The target was a putative restriction endonuclease domain-containing protein from Actinomycetes.

Target sequence: MSVMAVVHRHSELPGEPYDLWMRDELTGVLDLPYDGTRAEIIGGEIVVAPGPKLAHSLIVSDIHEAIAVARAADAEFRWLCVQTQDLNLSDIHDGYIPDLCVMDRDIARRARLDDVHKLLPHQVALAVEVTSPSTAAEDRQPGSRRVRPSKWNGYARVGIEYYLIVDRDPKVAVTTLFTAPDRESGRYRESVNWKFGERIDLPEPFGVSIRTDEWTPWD

Starting binder sequence: EITEYKVRVEISNGNDDDDDDDDDERKIIMILIVKSDGGTSLKKNVKKIIRRFPGKTIRISIEKI

In silico complex, binder last:
């Protein structure tokens, strides 16, 4: 492990990472390329990651489509999807960009009327993350040796009731639904999973089946 | 007066393509000291890192000293 120290004079001071992210100033402060590169605040730290590849995006699309089809088929079905929308975890000063969020349609209508810029946890019924090689650890439940919190911890700490992780790691290739968040510990207490190829059956209140036979691990 | 920030930059493997790199793939940690005036820009350093390490995830922690 190599460590280098470089002394800089900053012409524009970075504020606290969360504050910069909230004001949409982070991209400018870091001069991030406009090519799908994204920045999140995870455990109070800035995490800069490349945009997703096609196979990743097609999984997000499949989940979105399954929910949209259920909505079109049933006037009582309340759920709709938004993709790649900023989520402000204000209680813990984190800022995520989930691959997909599922919202109640009346909450979404209200958010549209209020011109909401960043979502809040109470507006998200289900958060979805599809892993990629460089950031999978940020989506997962931390192992016993990891000290840094992950998004799994953050979602639980702000009380998001349902967290779906599609883990494309070839050594995993499993989709897991985490439920029963414990806000005080920042942990989900329950989970159920499906191997790639198995049909996902999301429980109530969603009650949606998702086909996964075309889902592929990364390589 | 002058506020100093310790900026720790951690770079991890993005694509797991070991064929293109003769070095062992390990996390690279860089520590930058960023001052409120009269120093080099954090922008230039982050931009250089992103361009040098395409497809990798960069973790940046900023601490006021």
């Amino acid at each position: 492990m190599s460590v280098m120290a470089v002394v800089h004079r900053h012409s524009e001071l970075p504020g606290e990472p969360y504050d910069l992210w909230m004001r949409d100033e982070l991209t400018g402060v870091l001069d991030l390329p406009y090519d799908g590169t994204r920045a999140e605040i995870i455990g109070g730290e800035i995490v800069v990651a490349p945009g997703p590849k096609l196979a990743h995006s097609l999984i997000v699309s499949d989940i979105h489509e399954a929910i949209a089809v259920a909505r079109a088929a049933d006037a009582e079905f309340r759920w709709l999807c938004v993709q790649t929308q900023d989520l402000n975890l204000s209680d813990i000063h984190d800022g995520y960009i989930p691959d997909l969020c599922v919202m109640d349609r009346d909450i979404a209508r209200r958010a549209r009327l209020d011109d909401v810029h960043k979502l809040l946890p109470h507006q998200v019924a289900l958060a979805v993350e599809v892993t990629s090689p460089s950031t999978a650890a940020e989506d997962r439940q931390p192992g016993s040796r990891r000290v840094r919190p992950s998004k799994w911890n953050g979602y639980a700490r702000v009380g998001i009731e349902y967290y779906l992780i599609v883990d494309r790691d070839p050594k995993v290739a499993v989709t897991t639904l985490f439920t029963a968040p414990d806000r005080e510990s920042g942990r989900y207490r329950e989970s159920v999973n499906w191997k790639f190829g198995e049909r996902i059956d999301l429980p109530e209140p969603f009650g949606v089946s998702i086909r996964t036979d075309e889902w592929t691990p990364w390589d | 007066e002058i506020t100093e920030y310790k900026v720790r930059v951690e770079i991890s493997n993005g694509n797991d393509d070991d064929d293109d790199d003769d070095d062992d793939e390990r996390k690279i940690i860089m520590i930058l000291i960023v001052k409120s005036d009269g120093g080099t820009s954090l922008k230039k350093n982050v931009k250089k890192i992103i361009r040098r390490f395409p497809g990798k995830t960069i973790r940046i922690s900023i601490e006021k000293i």

Every structure and outcome described here was predicted by computer, and none was measured in an experiment.

## Step 1: position 62

Tyrosine in place of Ile62, on the binder's third strand, was predicted to boost binding. Isoleucine had rested against target Pro17. As the binder shifted, the larger ring also reached target Pro14 and Gly15, and hydrogen-bonded to the Gly15 backbone. An aromatic face with a polar tip probably suited this proline-rich stretch. The variant became the parent sequence, the best design so far and the basis for further substitutions.

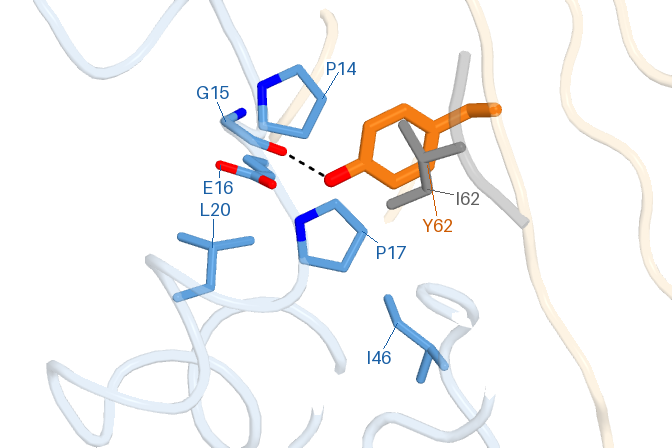
Tyrosine (orange) in place of Ile62 (gray), with target residues including Pro14, Gly15 and Pro17 in blue. Here and below, any dashes link polar atoms that lie close in one sampled model; some don't hold up in repeat predictions, and the text doesn't count them.

## Step 2: positions 23, 24 and 43

Glutamate in place of Asp23, tyrosine in place of Asp24 and glutamine in place of Lys43 had a positive predicted effect and were carried forward. In the binder's helix, Lys43 had touched target Val29 and Asp31 and hydrogen-bonded to the Gly28 backbone, whereas the neutral glutamine packed against Val29 and bonded to its backbone. Loop positions 23 and 24 made no lasting contact. Elsewhere, binder Asp22 gained a salt bridge to target Arg145, and binder Leu42 replaced Tyr5 against target Leu13. No single substitution could be credited.

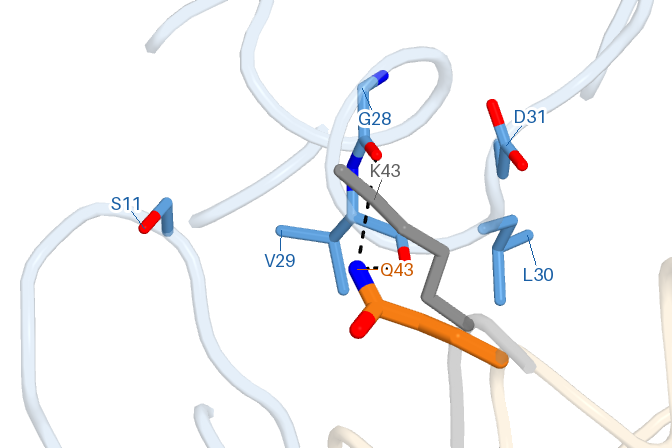
Glutamine in place of Lys43, with target Gly28, Val29, Leu30 and Asp31.

## Step 3: positions 20 and 36

Leucine in place of Asp20 and aspartate in place of Ser36 left predicted binding about the same, so the parent sequence was retained. Neither loop position engaged the target steadily before or after. The salt bridge from binder Asp22 to target Arg145 disappeared without evident cost, suggesting that it mattered little.

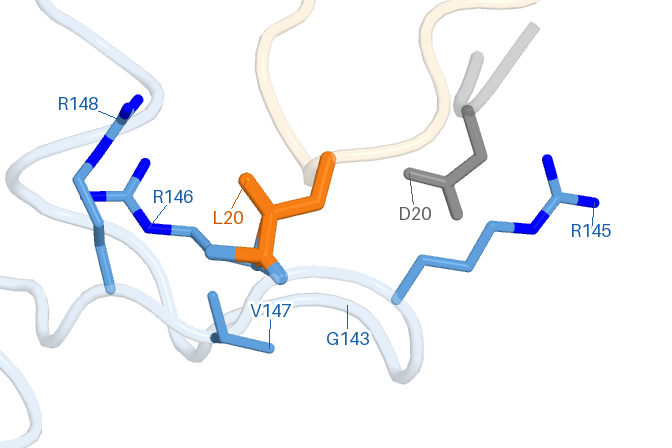
Leucine in place of Asp20, with target Arg145, Arg146 and Arg148 and the earlier binder overlaid on the new pose.

## Step 4: positions 1, 22 and 46

The predicted effect of isoleucine in place of Glu1, glutamate in place of Asp22 and isoleucine in place of Val46 was neutral, and none was kept. Position 1 stayed out of the interface, and position 22 lost its bridge to target Arg145. Helix residue Val46 had grazed target Leu30, and the larger isoleucine also brushed Leu13, perhaps too lightly to matter.

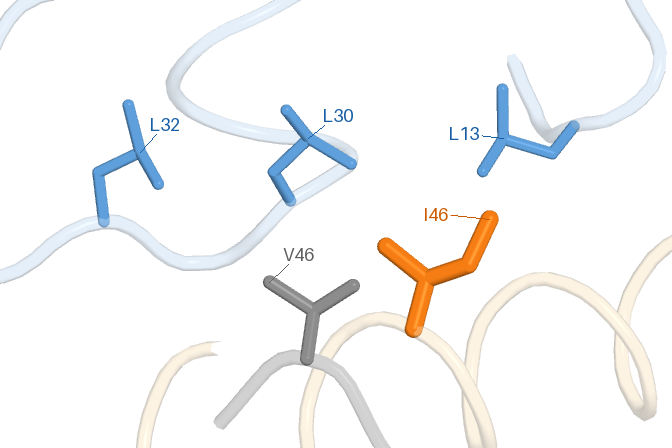
Isoleucine in place of Val46, with target Leu13, Leu30 and Leu32.

## Step 5: position 42

With methionine in place of Leu42, the design was predicted to bind more weakly and was set aside. Leucine had packed from the helix against target Leu13, whereas methionine met Pro14. The binder moved, and its Asp22 lost the bridge to target Arg145. Branched leucine may have seated the helix better than the longer, more flexible methionine.

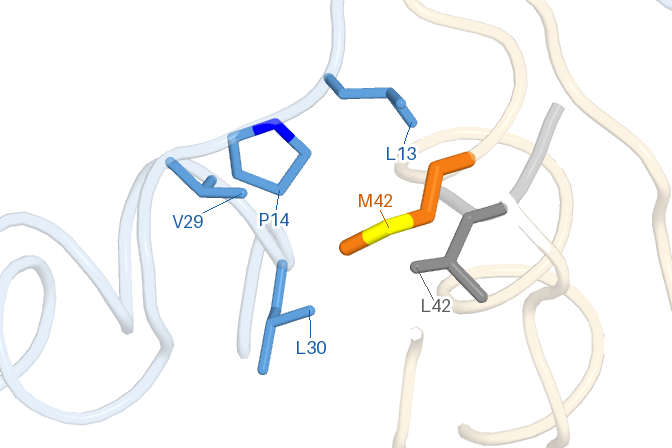
Methionine in place of Leu42, with target Leu13, Pro14, Val29 and Leu30.

## Step 6: positions 38 and 58

Tyrosine in place of Gly38 and leucine in place of Ile58 were together expected to help, and both entered the parent sequence. Gly38 had skimmed target Leu13, and tyrosine extended this light contact to Glu12 and Pro14. Position 58 kept its main-chain hydrogen bond with target Val48. Elsewhere, binder Ile50 settled against that valine, while binder Gly14 and Arg59 bonded to the backbones of target Pro133 and Pro149, respectively. The benefit may therefore have been indirect.

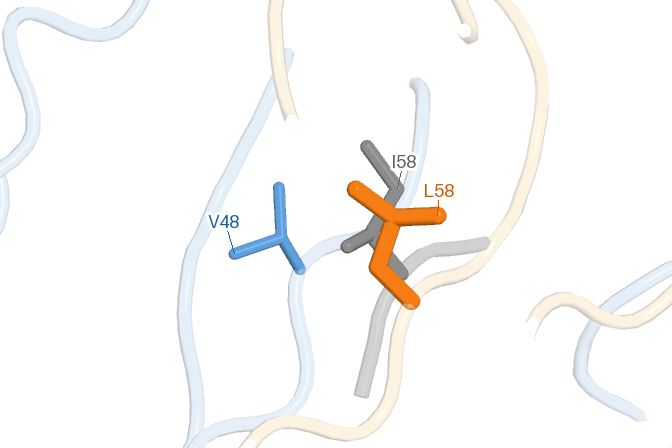
Leucine in place of Ile58, with target Val48.

## Step 7: positions 13 and 57

Threonine in place of Asn13 and glycine in place of Thr57 were predicted to diminish binding sharply and were discarded. On the third strand, Thr57 had packed against target Ala49, Ser134 and Thr135, hydrogen-bonding to both the backbone and side chain of Ser134. Glycine only grazed Val48 and Ser134. Binder position 13 lost merely faint contacts with target Pro133 and Ser134, so removing the hydroxyl and strand-favoring shape of Thr57 was the likelier cause, although it was not tested alone.

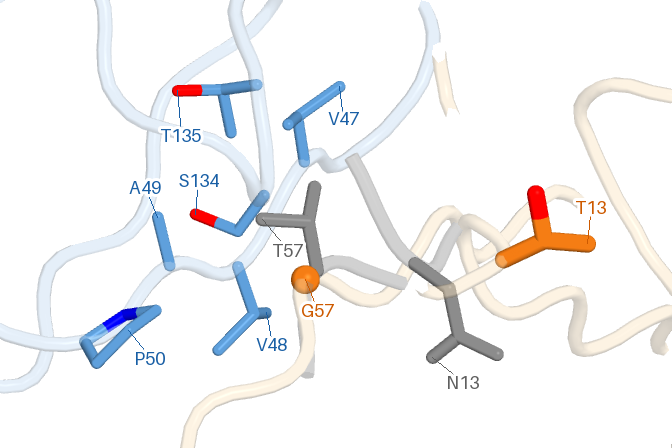
Glycine in place of Thr57 and threonine in place of Asn13, with target Val48, Ala49, Ser134 and Thr135.

## Step 8: positions 19 and 51

Glutamate in place of Asp19 and proline in place of Arg51 had a strongly negative predicted effect, and the parent sequence stood. Asp19 had only brushed target Ser144, but Arg51 had held target Asp31 through a salt bridge and a hydrogen bond to its backbone. The variant could not be placed reliably on the target, leaving its contacts unknown. Proline lacks the positive charge and may also have distorted the helix.

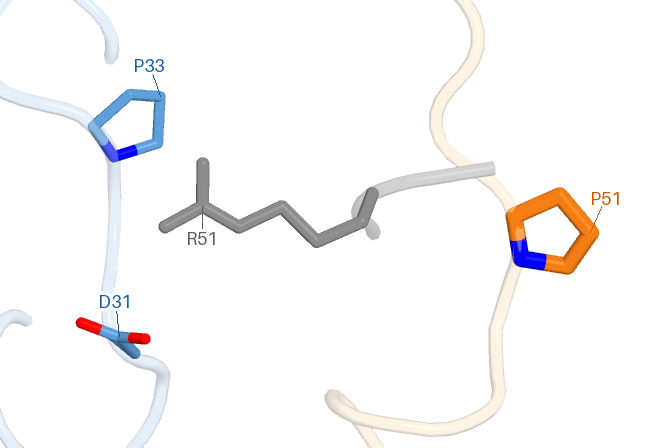
Proline in place of Arg51, with target Asp31 and Pro33 and the variant overlaid on the earlier design's pose.

## Step 9: positions 51 and 61

Asparagine in place of Arg51 and alanine in place of Ser61 were expected to hurt greatly and were not adopted. Alanine touched target Glu45 as serine had, but the short, uncharged asparagine lost hold of target Asp31. The binder shifted, and its Gln43 and Val46 lost interactions with target Leu13. The missing arginine seemed the more probable cause.

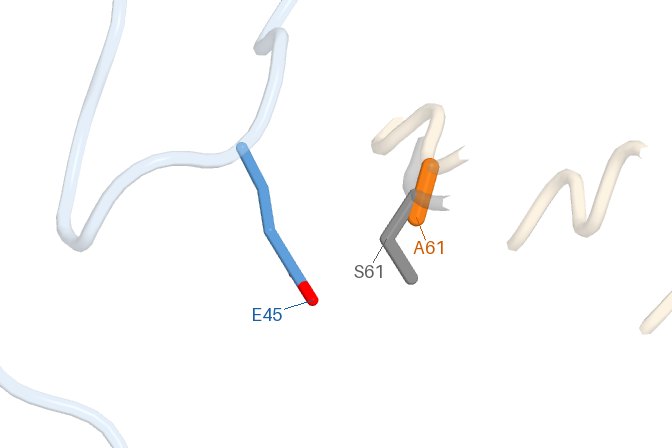
Alanine in place of Ser61, with target Glu45.

## Step 10: positions 43 and 51

A variant with isoleucine in place of Gln43 and lysine in place of Arg51 was predicted to bind more weakly and was dropped. Lysine preserved the salt bridge to target Asp31 but not the bond to its backbone. Isoleucine still touched target Val29 but gave up glutamine's contact with Glu12 and its hydrogen bonds to the Leu13 and Val29 backbones, and the pose changed. The retained charge might explain why the decline was milder than with proline or asparagine at position 51.

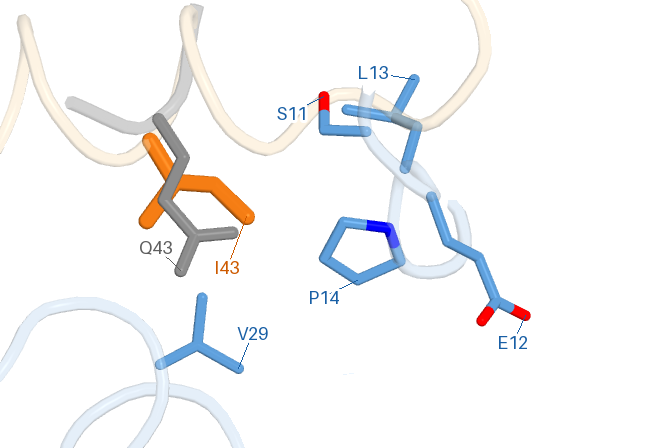
Isoleucine in place of Gln43, with target Glu12, Leu13 and Val29.

## Step 11: positions 14 and 22

Leucine in place of Gly14 and asparagine in place of Asp22 made no appreciable difference to predicted binding, and neither was retained. Position 22 had no stable contact in either form. Leu14 lost glycine's main-chain hydrogen bond with target Pro133 and merely grazed that residue, which suggested that the bond was dispensable.

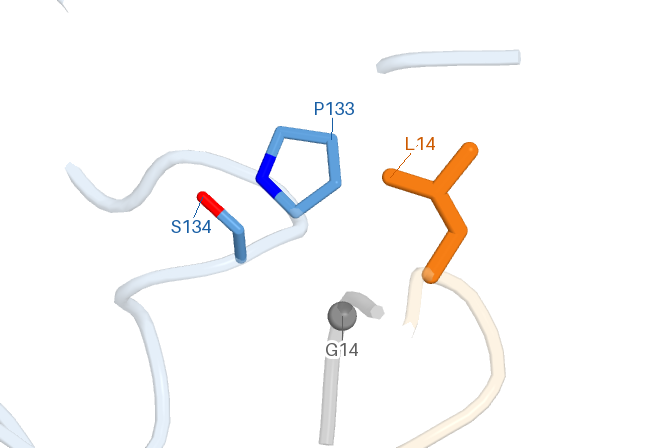
Leucine in place of Gly14, with target Pro133 and Ser134.

## Step 12: position 40

Glutamate in place of Thr40 was predicted to diminish binding, so threonine stayed. This helix residue had lightly touched target Glu12, whereas glutamate found no steady partner. Binder Ile50 and Arg59 also lost their respective contacts with target Val48 and Pro149. Repulsion from Glu12 was conceivable, but the contacts did not establish a cause.

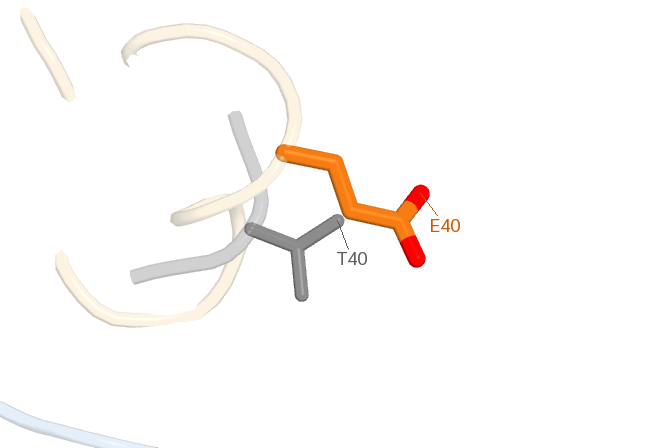
Glutamate in place of Thr40, with the earlier binder overlaid on the new pose and no target residue near enough to draw.

## Step 13: positions 14, 39 and 41

With asparagine in place of Gly14, valine in place of Gly39 and glutamine in place of Ser41, the design was predicted to bind more tightly and became the parent sequence. Gly39 had skimmed target Leu13 and Pro14, whereas valine packed against Leu13. Position 14 lost its bond to target Pro133, and position 41 remained unengaged. In the shifted pose, binder Ser36 formed a main-chain hydrogen bond with target Leu13, while binder Tyr5 packed against that leucine and bonded to the Pro14 backbone. Better enclosure of Leu13 was a plausible explanation, though valine's share was not isolated.

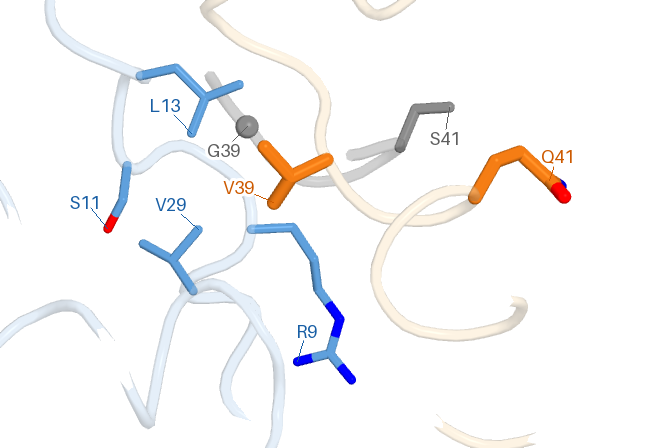
Valine in place of Gly39 and glutamine in place of Ser41, with target Arg9, Ser11, Leu13 and Val29 and the earlier binder overlaid on the new pose.

## Step 14: position 40

Glutamate in place of Thr40, now in the updated parent sequence, again had a negative predicted effect and was rejected. Neither side chain contacted the target consistently. Distant charge pairings rearranged: binder Glu10 lost its salt bridge to target Arg148, while binder Asp22 and Arg26 gained bridges to target Arg146 and Glu45, respectively. These mixed changes did not explain the result.

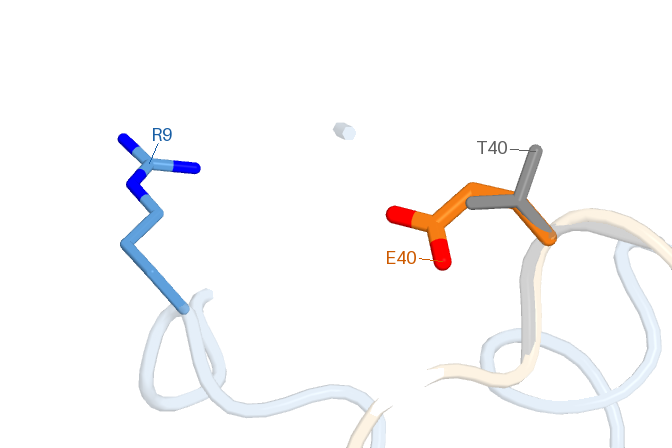
Glutamate in place of Thr40, with target Arg9.

## Step 15: positions 21 and 59

Glutamine in place of Asp21 and tyrosine in place of Arg59 were predicted to boost binding and were kept. Position 21 exchanged faint contacts around target Arg145 for a faint one with Val172. Arg59 had formed salt bridges with target Glu45 and Glu138 but lay close to the like charges of Arg146 and Arg148. Tyrosine kept the packing against target Val47 and hydrogen-bonded to Glu138, while binder Arg26 paired with Glu45 and binder Tyr24 bonded to the target Pro133 backbone. A neutral ring may have suited this mixed-charge patch, although the two substitutions were not separated.

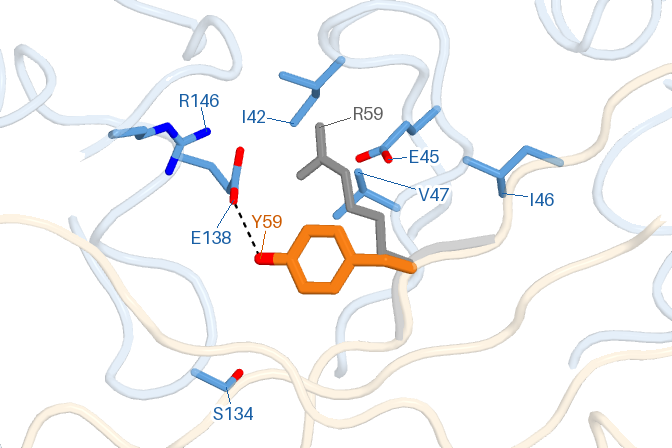
Tyrosine in place of Arg59, with target Glu45, Val47, Glu138 and Arg146.

## The final design and the target's preferences

Step 15 gave the best design overall, predicted to bind far more tightly than the start. It carried the substitutions from steps 1, 2, 6, 13 and 15.

Final binder sequence: EITEYKVRVEISNNNDDDDDQDEYERKIIMILIVKSDYVTQLQKNVKKIIRRFPGKTLYISYEKI

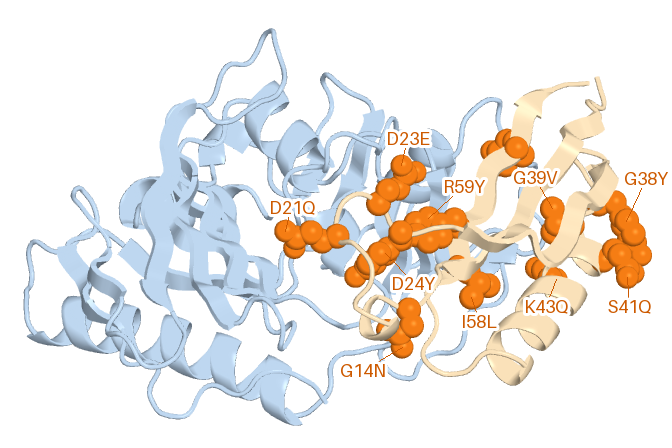
The final complex, with the target pale blue, the binder pale orange and side chains that differ from the start as orange spheres.

The predictions favored a binder strand whose Leu58 and Ile60 paired, backbone to backbone, with target Val48 and Ile46. Along it, they favored a small hydroxyl-bearing threonine at 57 against target Ser134, and aromatic residues able to hydrogen-bond at 59, beside target Val47 and Glu138, and at 62, beside target Pro14 and Pro17.

In the helix, the preferred designs offered branched hydrophobic residues at 39 and 42 to target Leu13 and Leu30, a glutamine amide at 43 to the backbone around target Val29, and positive charge to target Asp31. Binder Lys47 supplied that salt bridge in the final model, yet every variant lacking Arg51 fared worse, always alongside another substitution.

The predictions argued against methionine at 42 and glutamate at 40, each tested alone, and less directly against glycine at 57, isoleucine at 43 and replacing Arg51. Variants altered only at loop positions 14, 20, 22 or 36 offered no predicted gain.